The target is ribosome-binding factor A from the Parcubacteria group, possibly just one domain of it. Its site is mostly helical, mixing charged and hydrophobic side chains.

Target sequence: MSLRQEKVSSSIKRVAGEYLKEKAGRESMITAIRADIGRDLKNSTVYVTVFPEEKETEALNFLKRKRGDFREFFKSRIKLKTVPFFDFKIDMGEKYRQRIEEISEKF

Starting nanobody: QVQLVETGGGLVQAGGSLRLSCAASGNILSKNTGGWFRQAPGKQRELVAAIPTSGMTIYADSVKGRFTISRDNTKGSVYLQMNSLKPEDTAVYYCAAIVLRPDGDDSAYWGRGTQVTVSS

Predicted complex (target, then binder):
């Protein structure tokens, strides 16, 4: 990933954190873990975790309905020439797998 | 009080199959990631398989293709189907309900384990 993509991804993660703090309900905690952006800078995915885990489906469905609202929020915070379209996914990356594998070390 | 109970362990010939079951008091397994871990004598406890509430399964490379993890959220149970068993699969198998926290202070509820012994 280029240095420009890394800077944009970091901005997306930070703004997503701000958005989630303002929009998150009291029933679950939604945390932005990372964001990616395509090579064309047109599409981005914000990866989140949800606590408690049983609220994941409800939270993700909420966030997918809020993709447009988040894009407008992002535009009000960050001045980019091209603003990506956003999607949300639950973070199932290598760090997630690693956290599960390391649970036995705490025994 | 949360308790996890493993059943289905035993002695089996190489190439055979076993099905492990894990039941939990309450709904801890239906609300969290379920996991199976194993510990052979003199080795560290290691992940065998995990199944998040999303249903996307995770397997150790050593068991991929041979073992299948599943869950029944109505019963609050997690299962491990073990096929094509090898002597190196011999271990105590532990069920876990894994709680991944936002602050990274992850934890688990553990069962007492069930012995699986695969003879050659």
């Amino acid at each position: 990933m280029s240095l420009r993509q890394e800077k944009v991804s970091s901005s997306i993660k930070r703004v997503a954190g701000e958005y989630l703090k303002e929009k998150a309900g009291r029933e679950s905690m939604i945390t932005a873990i990372r964001a990616d952006i395509g090579r064309d800078l047109k599409n981005s995915t914000v990866y989140v975790t949800v606590f408690p885990e049983e609220k994941e489906t409800e939270a993700l469905n909420f966030l997918k309905r809020k993709r447009g609202d988040f894009r407008e929020f992002f535009k009000s915070r960050i001045k980019l020439k091209t603003v990506p379209f956003f999607d949300f996914k639950i973070d199932m990356g290598e760090k997630y797998r690693q956290r599960i594998e390391e649970i036995s070390e705490k025994f | 009080q949360v308790q996890l109970v493993e059943t289905g362990g035993g002695l089996v010939q190489a190439g055979g199959s076993l099905r492990l079951s894990c039941a939990a008091s309450g709904n801890i397994l239906s609300k969290n990631t379920g996991g199976w871990f194993r510990q052979a004598p003199g080795k560290q406890r290691e992940l065998v398989a995990a199944i998040p509430t999303s249903g996307m399964t995770i397997y150790a490379d050593s068991v991929k293709g041979r073992f299948t993890i599943s869950r029944d959220n109505t019963k609050g149970s997690v299962y491990l189907q073990m096929n094509s068993l090898k002597p190196e699969d011999t271990a105590v198998y532990y069920c876990a309900a894994i709680v991944l926290r936002p602050d990274g202070d992850d934890s688990a509820y553990w069962g007492r384990g069930t012995q699986v012994t695969v003879s050659s």

Numbering is sequential along each chain and follows no antibody scheme. All structures and binding effects are predictions from modelled interfaces, not measurements. Each round edits the best design so far, initially the starting nanobody.

## Round 1

Problem: Does the Lys31Asp+Ile58Val variant lose affinity?

Solution: Yes, predicted affinity falls. In CDR1, Lys31 forms a salt bridge with target Glu54, which aspartate would probably repel. In CDR2, valine shortens a side chain resting against target Tyr96 and Arg97. The variant cannot be placed reliably.

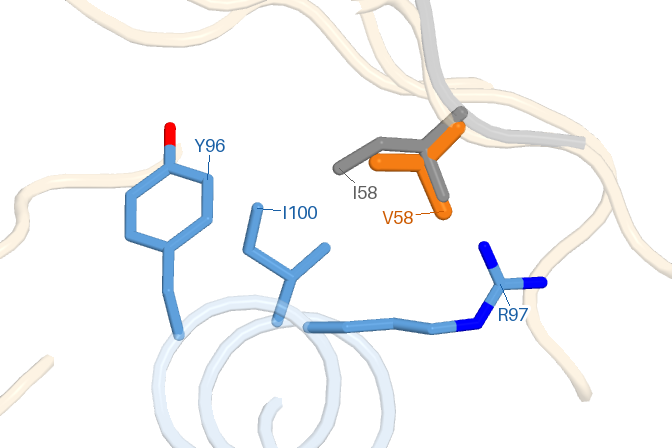
Ile58Val overlaid on the earlier pose near target Tyr96 and Arg97, with the old side chain gray, the new orange and target residues blue. The close-ups each come from a single predicted structure, whose polar contacts are dashed; the text follows the consensus of the predictions, so the two can differ.

## Round 2

Problem: Is Lys31Gly+Thr33Val better, worse or the same for binding?

Solution: Worse, by prediction, with no dependable pose. Glycine cannot form the salt bridge to target Glu54. Thr33 hydrogen-bonds to target Glu53 and Tyr96, and valine, though similarly shaped, lacks its hydroxyl.

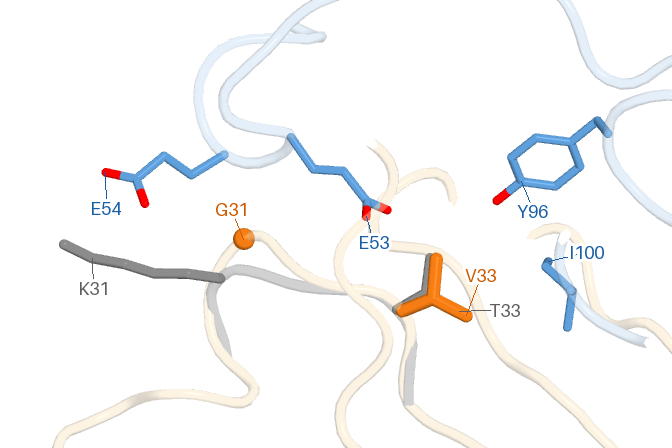
Lys31Gly+Thr33Val overlaid on the earlier pose near target Glu53, Glu54 and Tyr96.

## Round 3

Problem: Does Thr33Lys+Ile58Trp weaken or strengthen the grip?

Solution: It greatly weakens the predicted grip. Both original residues touch target Tyr96, so larger replacements may crowd it, though the new arrangement is uncertain.

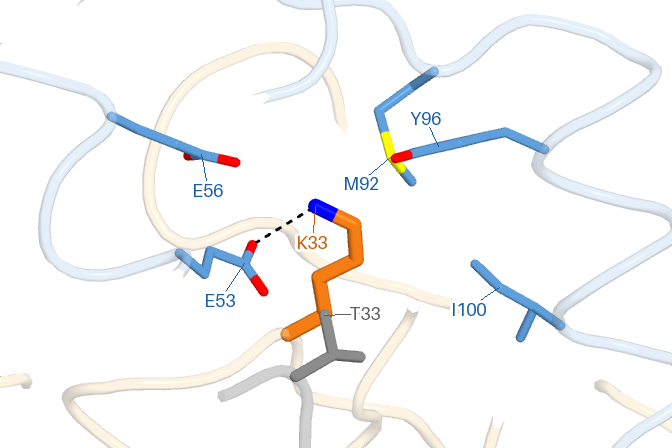
Thr33Lys near target Glu53, Glu56 and Tyr96.

## Round 4

Problem: Does Tyr59Phe+Val99Phe cost affinity?

Solution: Yes, modelled affinity drops. Binder position 59 keeps its backbone hydrogen bond to target Arg97, while position 99 in CDR3 loses a faint contact with target Phe51. Framework Lys64 now lies near target Arg97, but these small shifts do not clearly explain the loss.

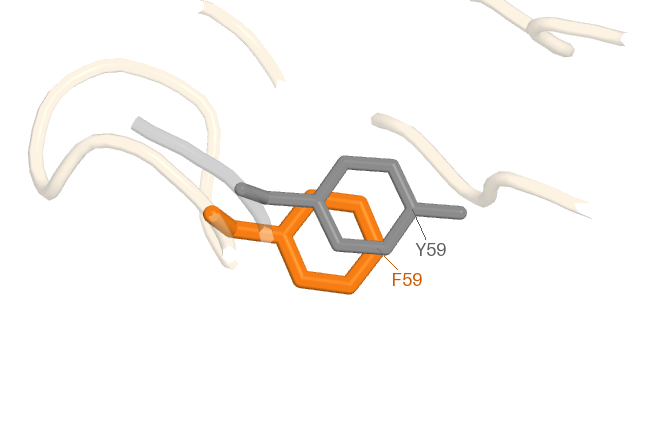
Tyr59Phe, with no target residue close enough to draw.

## Round 5

Problem: Does Tyr59Lys+Asp105Val bind better, worse or the same?

Solution: Better, by prediction, and it becomes the best design so far. Lys59 in CDR2 retains the backbone bond to target Arg97, and Val105 in CDR3 only grazes target Lys106, as aspartate does.

The differences lie elsewhere. Binder Ser54 gains a hydrogen bond to target Glu56, and binder Phe37 and Ile98 settle against target Ile103 and Ile100, respectively. Some other contacts with target Tyr96 and Ile100 disappear. The nanobody may sit more favorably, but neither replacement can be credited alone.

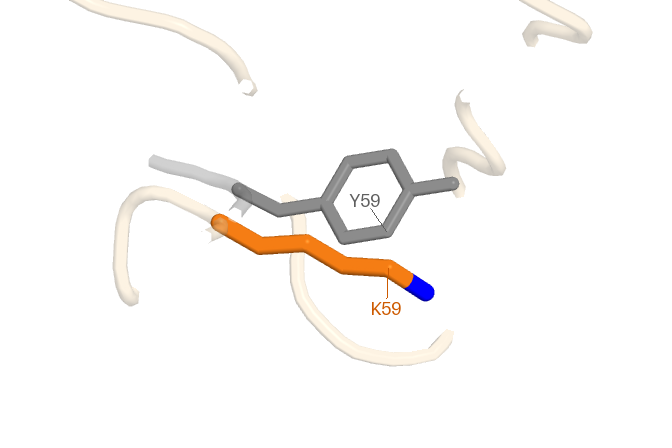
Tyr59Lys, with no target residue close enough to draw.

## Round 6

Problem: Does Lys31His+Ser54Tyr loosen or tighten the grip?

Solution: It loosens the predicted grip sharply, leaving no reliable pose. Mostly neutral histidine is probably a poor partner for target Glu54, and tyrosine may not fit where serine bonds to target Glu56.

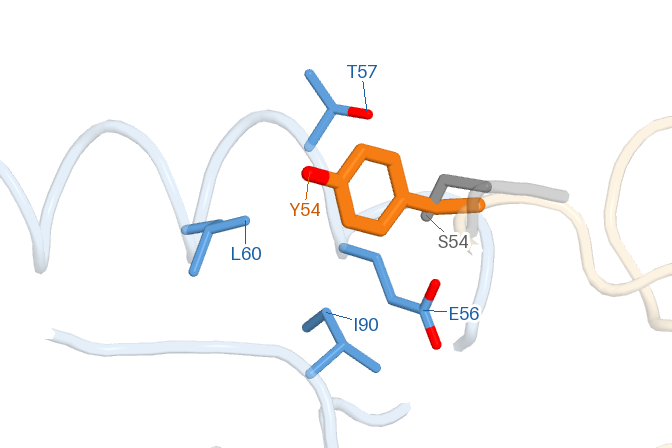
Ser54Tyr overlaid on the earlier pose near target Glu56, Thr57 and Leu60.

## Round 7

Problem: Does the Lys31Asp+Lys59Tyr variant lose affinity?

Solution: Yes, a large loss is predicted, and the pose is uncertain. Aspartate again sets a negative charge against target Glu54. Restoring tyrosine may undo part of the earlier gain, although the backbone bond to target Arg97 forms with either residue.

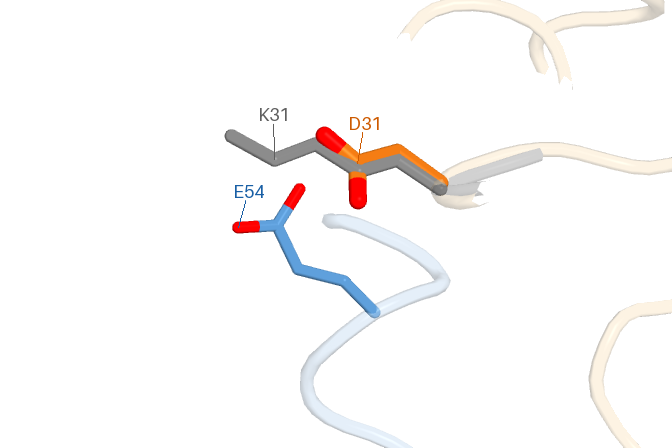
Lys31Asp overlaid on the earlier pose beside target Glu54.

## Round 8

Problem: Is Gly55Leu+Arg101Tyr better, worse or the same for binding?

Solution: Far worse, by prediction, with no trustworthy placement. Gly55 in CDR2 brushes target Met92, and its loop may not accommodate leucine. Arg101 in CDR3 lies against target Phe51 and makes a backbone bond to target Arg99, an arrangement tyrosine may disturb.

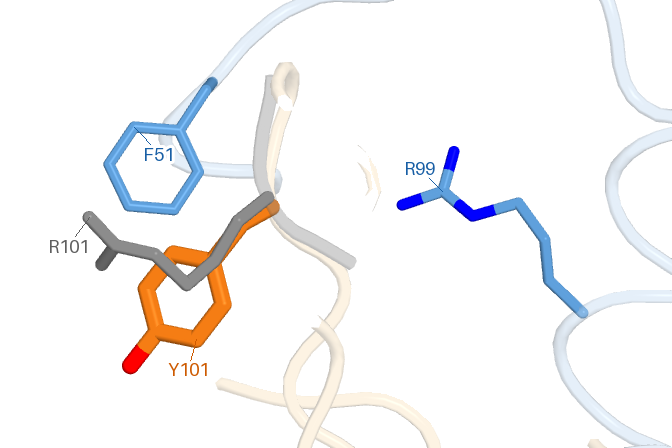
Arg101Tyr near target Phe51 and Arg99.

## Round 9

Problem: Does Thr33Arg+Thr53Lys weaken or strengthen the grip?

Solution: It weakens the modelled grip severely. Both threonines hydrogen-bond to target Glu53. Afterwards, Arg33 only leans on target Tyr96, Lys53 finds no lasting partner, and binder Lys31 loses its salt bridge. Positive charge apparently cannot substitute for short, well-placed hydrogen-bond donors.

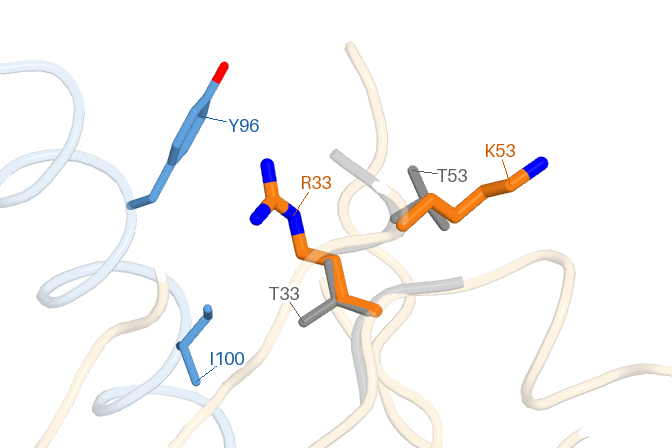
Thr33Arg+Thr53Lys near target Tyr96 and Ile100, with the old binder overlaid on the new pose.

## Round 10

Problem: Does Pro52Lys+Ser107Met cost affinity?

Solution: No, it gains predicted affinity and becomes the best design so far. Pro52 in CDR2 touches only target Met92. Lysine keeps that contact, lies along target Glu53 and Tyr96, and forms a salt bridge with target Glu56, which loses its bond to binder Ser54.

Met107 in CDR3, like serine, just skims target Ile103, although binder Ala108 now rests there. The contacts suggest lysine contributes more, but it is not tested alone.

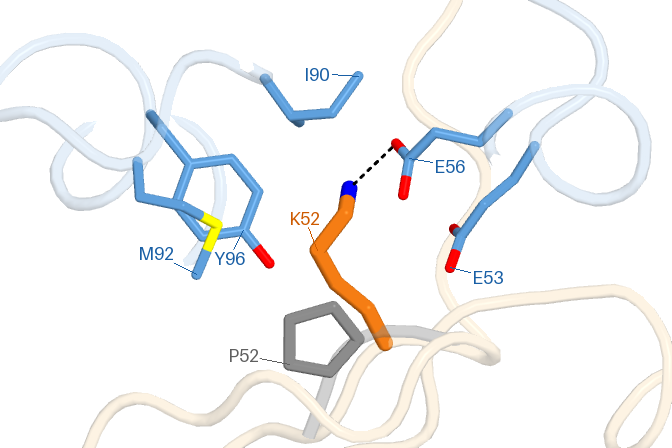
Pro52Lys among target Glu53, Glu56, Met92 and Tyr96.

## Round 11

Problem: Does Ile98Tyr+Asp106Leu bind better, worse or the same?

Solution: Far worse, by prediction, with no dependable pose. In CDR3, Ile98 nestles against target Ile100 and Ile103, where tyrosine may be too bulky. Leucine cannot reproduce the salt bridge from Asp106 to target Arg99.

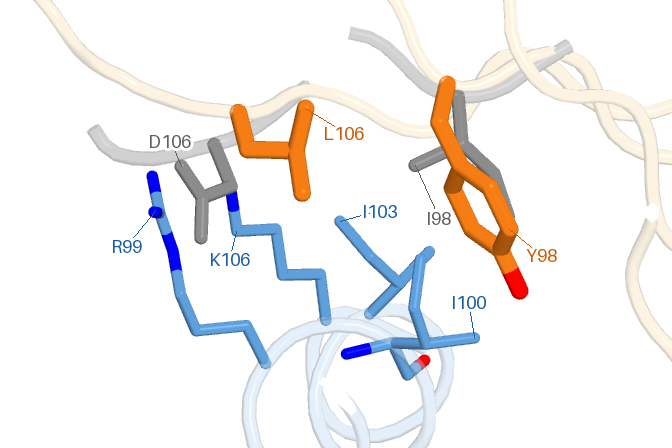
Ile98Tyr+Asp106Leu overlaid on the earlier pose near target Arg99, Ile100 and Ile103.

## Round 12

Problem: Does Thr33Lys+Leu100Gln loosen or tighten the grip?

Solution: It greatly loosens the expected grip, and placement is uncertain. Lysine probably disrupts threonine's bonding to target Glu53. Glutamine puts a polar group where Leu100 of CDR3 fits against target Tyr96, Arg99 and Ile100.

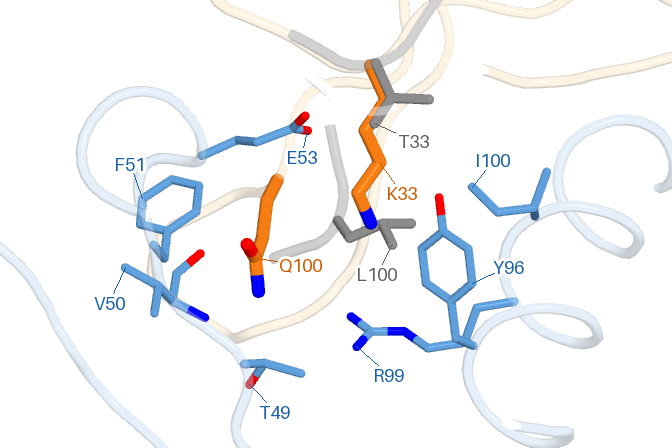
Thr33Lys+Leu100Gln overlaid on the earlier pose near target Glu53, Tyr96 and Arg99.

## Round 13

Problem: Does the Lys31Met+Leu100Val variant lose affinity?

Solution: Yes, computed affinity falls steeply, and no reliable pose emerges. Methionine approaches lysine's length but offers target Glu54 no charge. Valine stays hydrophobic but may not reach target Tyr96 and Arg99.

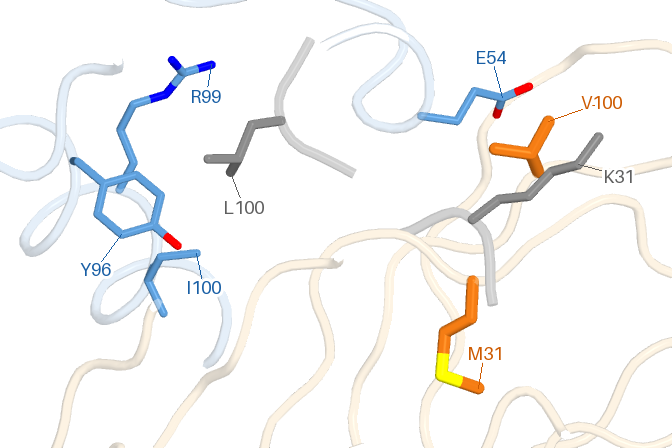
Lys31Met+Leu100Val overlaid on the earlier pose near target Glu54, Tyr96 and Arg99.

## Round 14

Problem: Is Lys52Arg+Leu100His better, worse or the same for binding?

Solution: Worse, by prediction. Arginine preserves the salt bridge to target Glu56, and both new residues hydrogen-bond to target Tyr96. However, histidine gives up leucine's contacts with target Arg99 and Ile100, and CDR3 loses backbone bonds to target Arg99 and Lys106. These losses plausibly outweigh the gains.

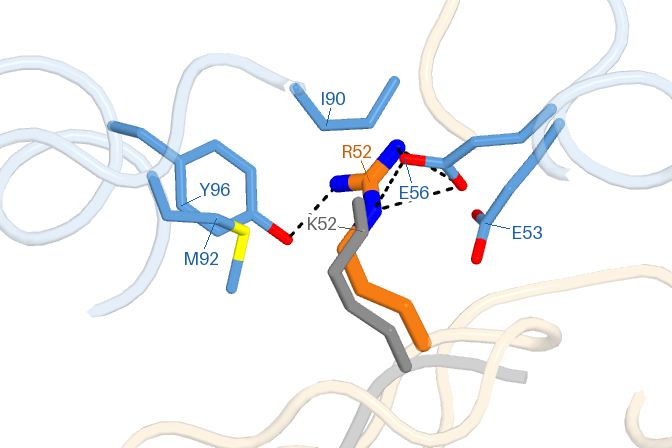
Lys52Arg among target Glu53, Glu56, Met92 and Tyr96.

## Round 15

Problem: Does Lys52Leu+Met56Leu weaken or strengthen the grip?

Solution: It weakens the predicted grip sharply. Leu52 forfeits the salt bridge to target Glu56 and scarcely reaches the target, while binder Thr33 loses its bonds to target Glu53. Leu56 keeps methionine's contact with target Met92 and adds neighboring Gly93, so position 52 is the likelier cause.

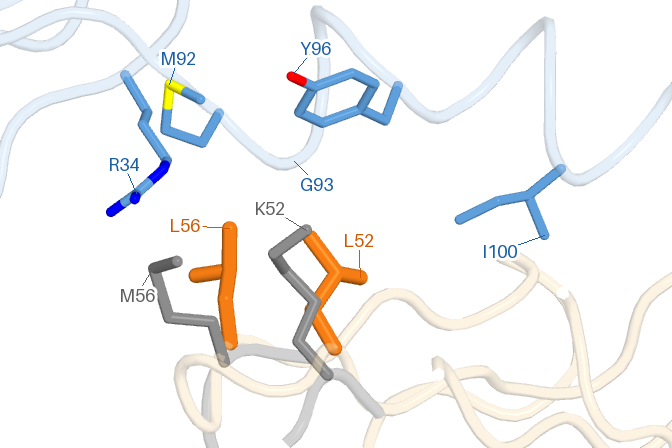
Lys52Leu+Met56Leu near target Met92, Gly93 and Tyr96, with the old binder overlaid on the new pose.

## Round 16

Problem: Does Ile98Trp+Pro102Val cost affinity?

Solution: Yes, the predicted loss is large, and the pose is unresolved. Tryptophan may crowd target Ile100 and Ile103. Pro102 sits against target Met29 and Phe51, and its rigid ring may also help shape CDR3.

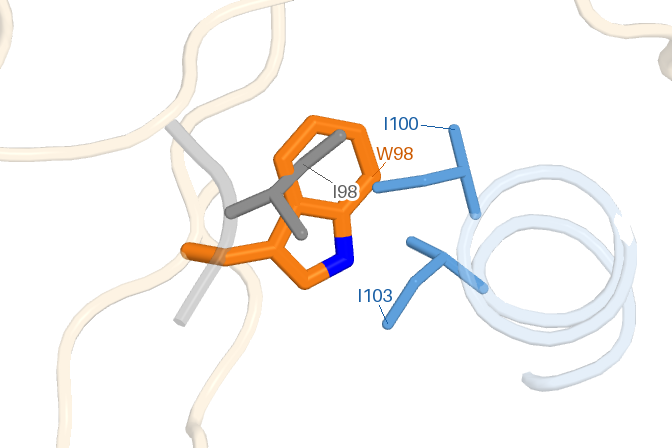
Ile98Trp overlaid on the earlier pose near target Ile100 and Ile103.

## Round 17

Problem: Does Ile58Tyr+Asp106Gln bind better, worse or the same?

Solution: Far worse, by prediction, with no reliable placement. Tyrosine may overfill isoleucine's space against target Tyr96, Arg97 and Ile100. Glutamine is polar but lacks the charge to pair with target Arg99.

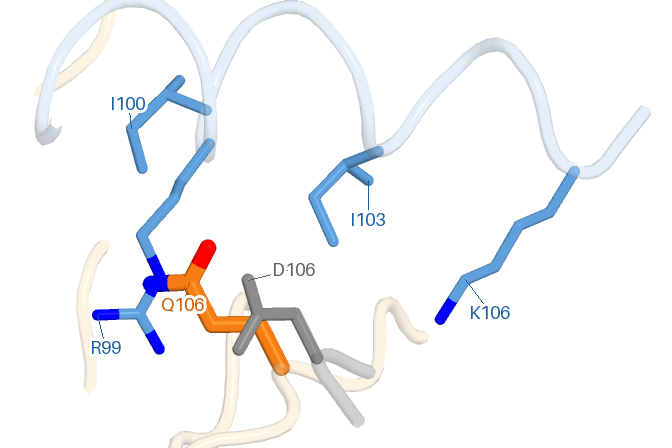
Asp106Gln overlaid on the earlier pose near target Arg99 and Lys106.

## What the predictions favor

The overall best design carries Pro52Lys+Tyr59Lys+Asp105Val+Ser107Met, from rounds 5 and 10. It is predicted to bind far better than the start, with moderate confidence in its modelled interface.

Final sequence: QVQLVETGGGLVQAGGSLRLSCAASGNILSKNTGGWFRQAPGKQRELVAAIKTSGMTIKADSVKGRFTISRDNTKGSVYLQMNSLKPEDTAVYYCAAIVLRPDGVDMAYWGRGTQVTVSS

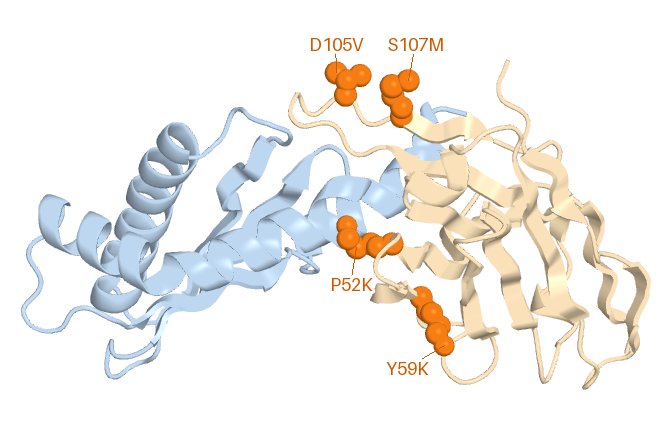
The final complex, with the target pale blue, the binder pale orange and side chains that differ from the start as orange spheres.

Against the target's acidic patch, the predictions favor binder lysines at 31 and 52, paired with target Glu54 and Glu56, and threonines at 33 and 53, bonded to target Glu53. Binder Asp106 supplies the opposite charge for target Arg99.

Along the target helix bearing Tyr96, Ile100 and Ile103, they favor medium-sized hydrophobic side chains: binder Ile58, Ile98 and Leu100. Binder Pro102 covers target Met29 and Phe51. Framework Phe37, Arg45, Leu47 and Trp110 extend the interface toward the target's end, though none is tested.

Because replacements come in pairs, lessons about single positions remain inferences. The predictions argue against removing the paired charges, putting long basic side chains at binder positions 33 and 53, adding aromatic bulk at 58 or 98, and making 100 shorter or polar.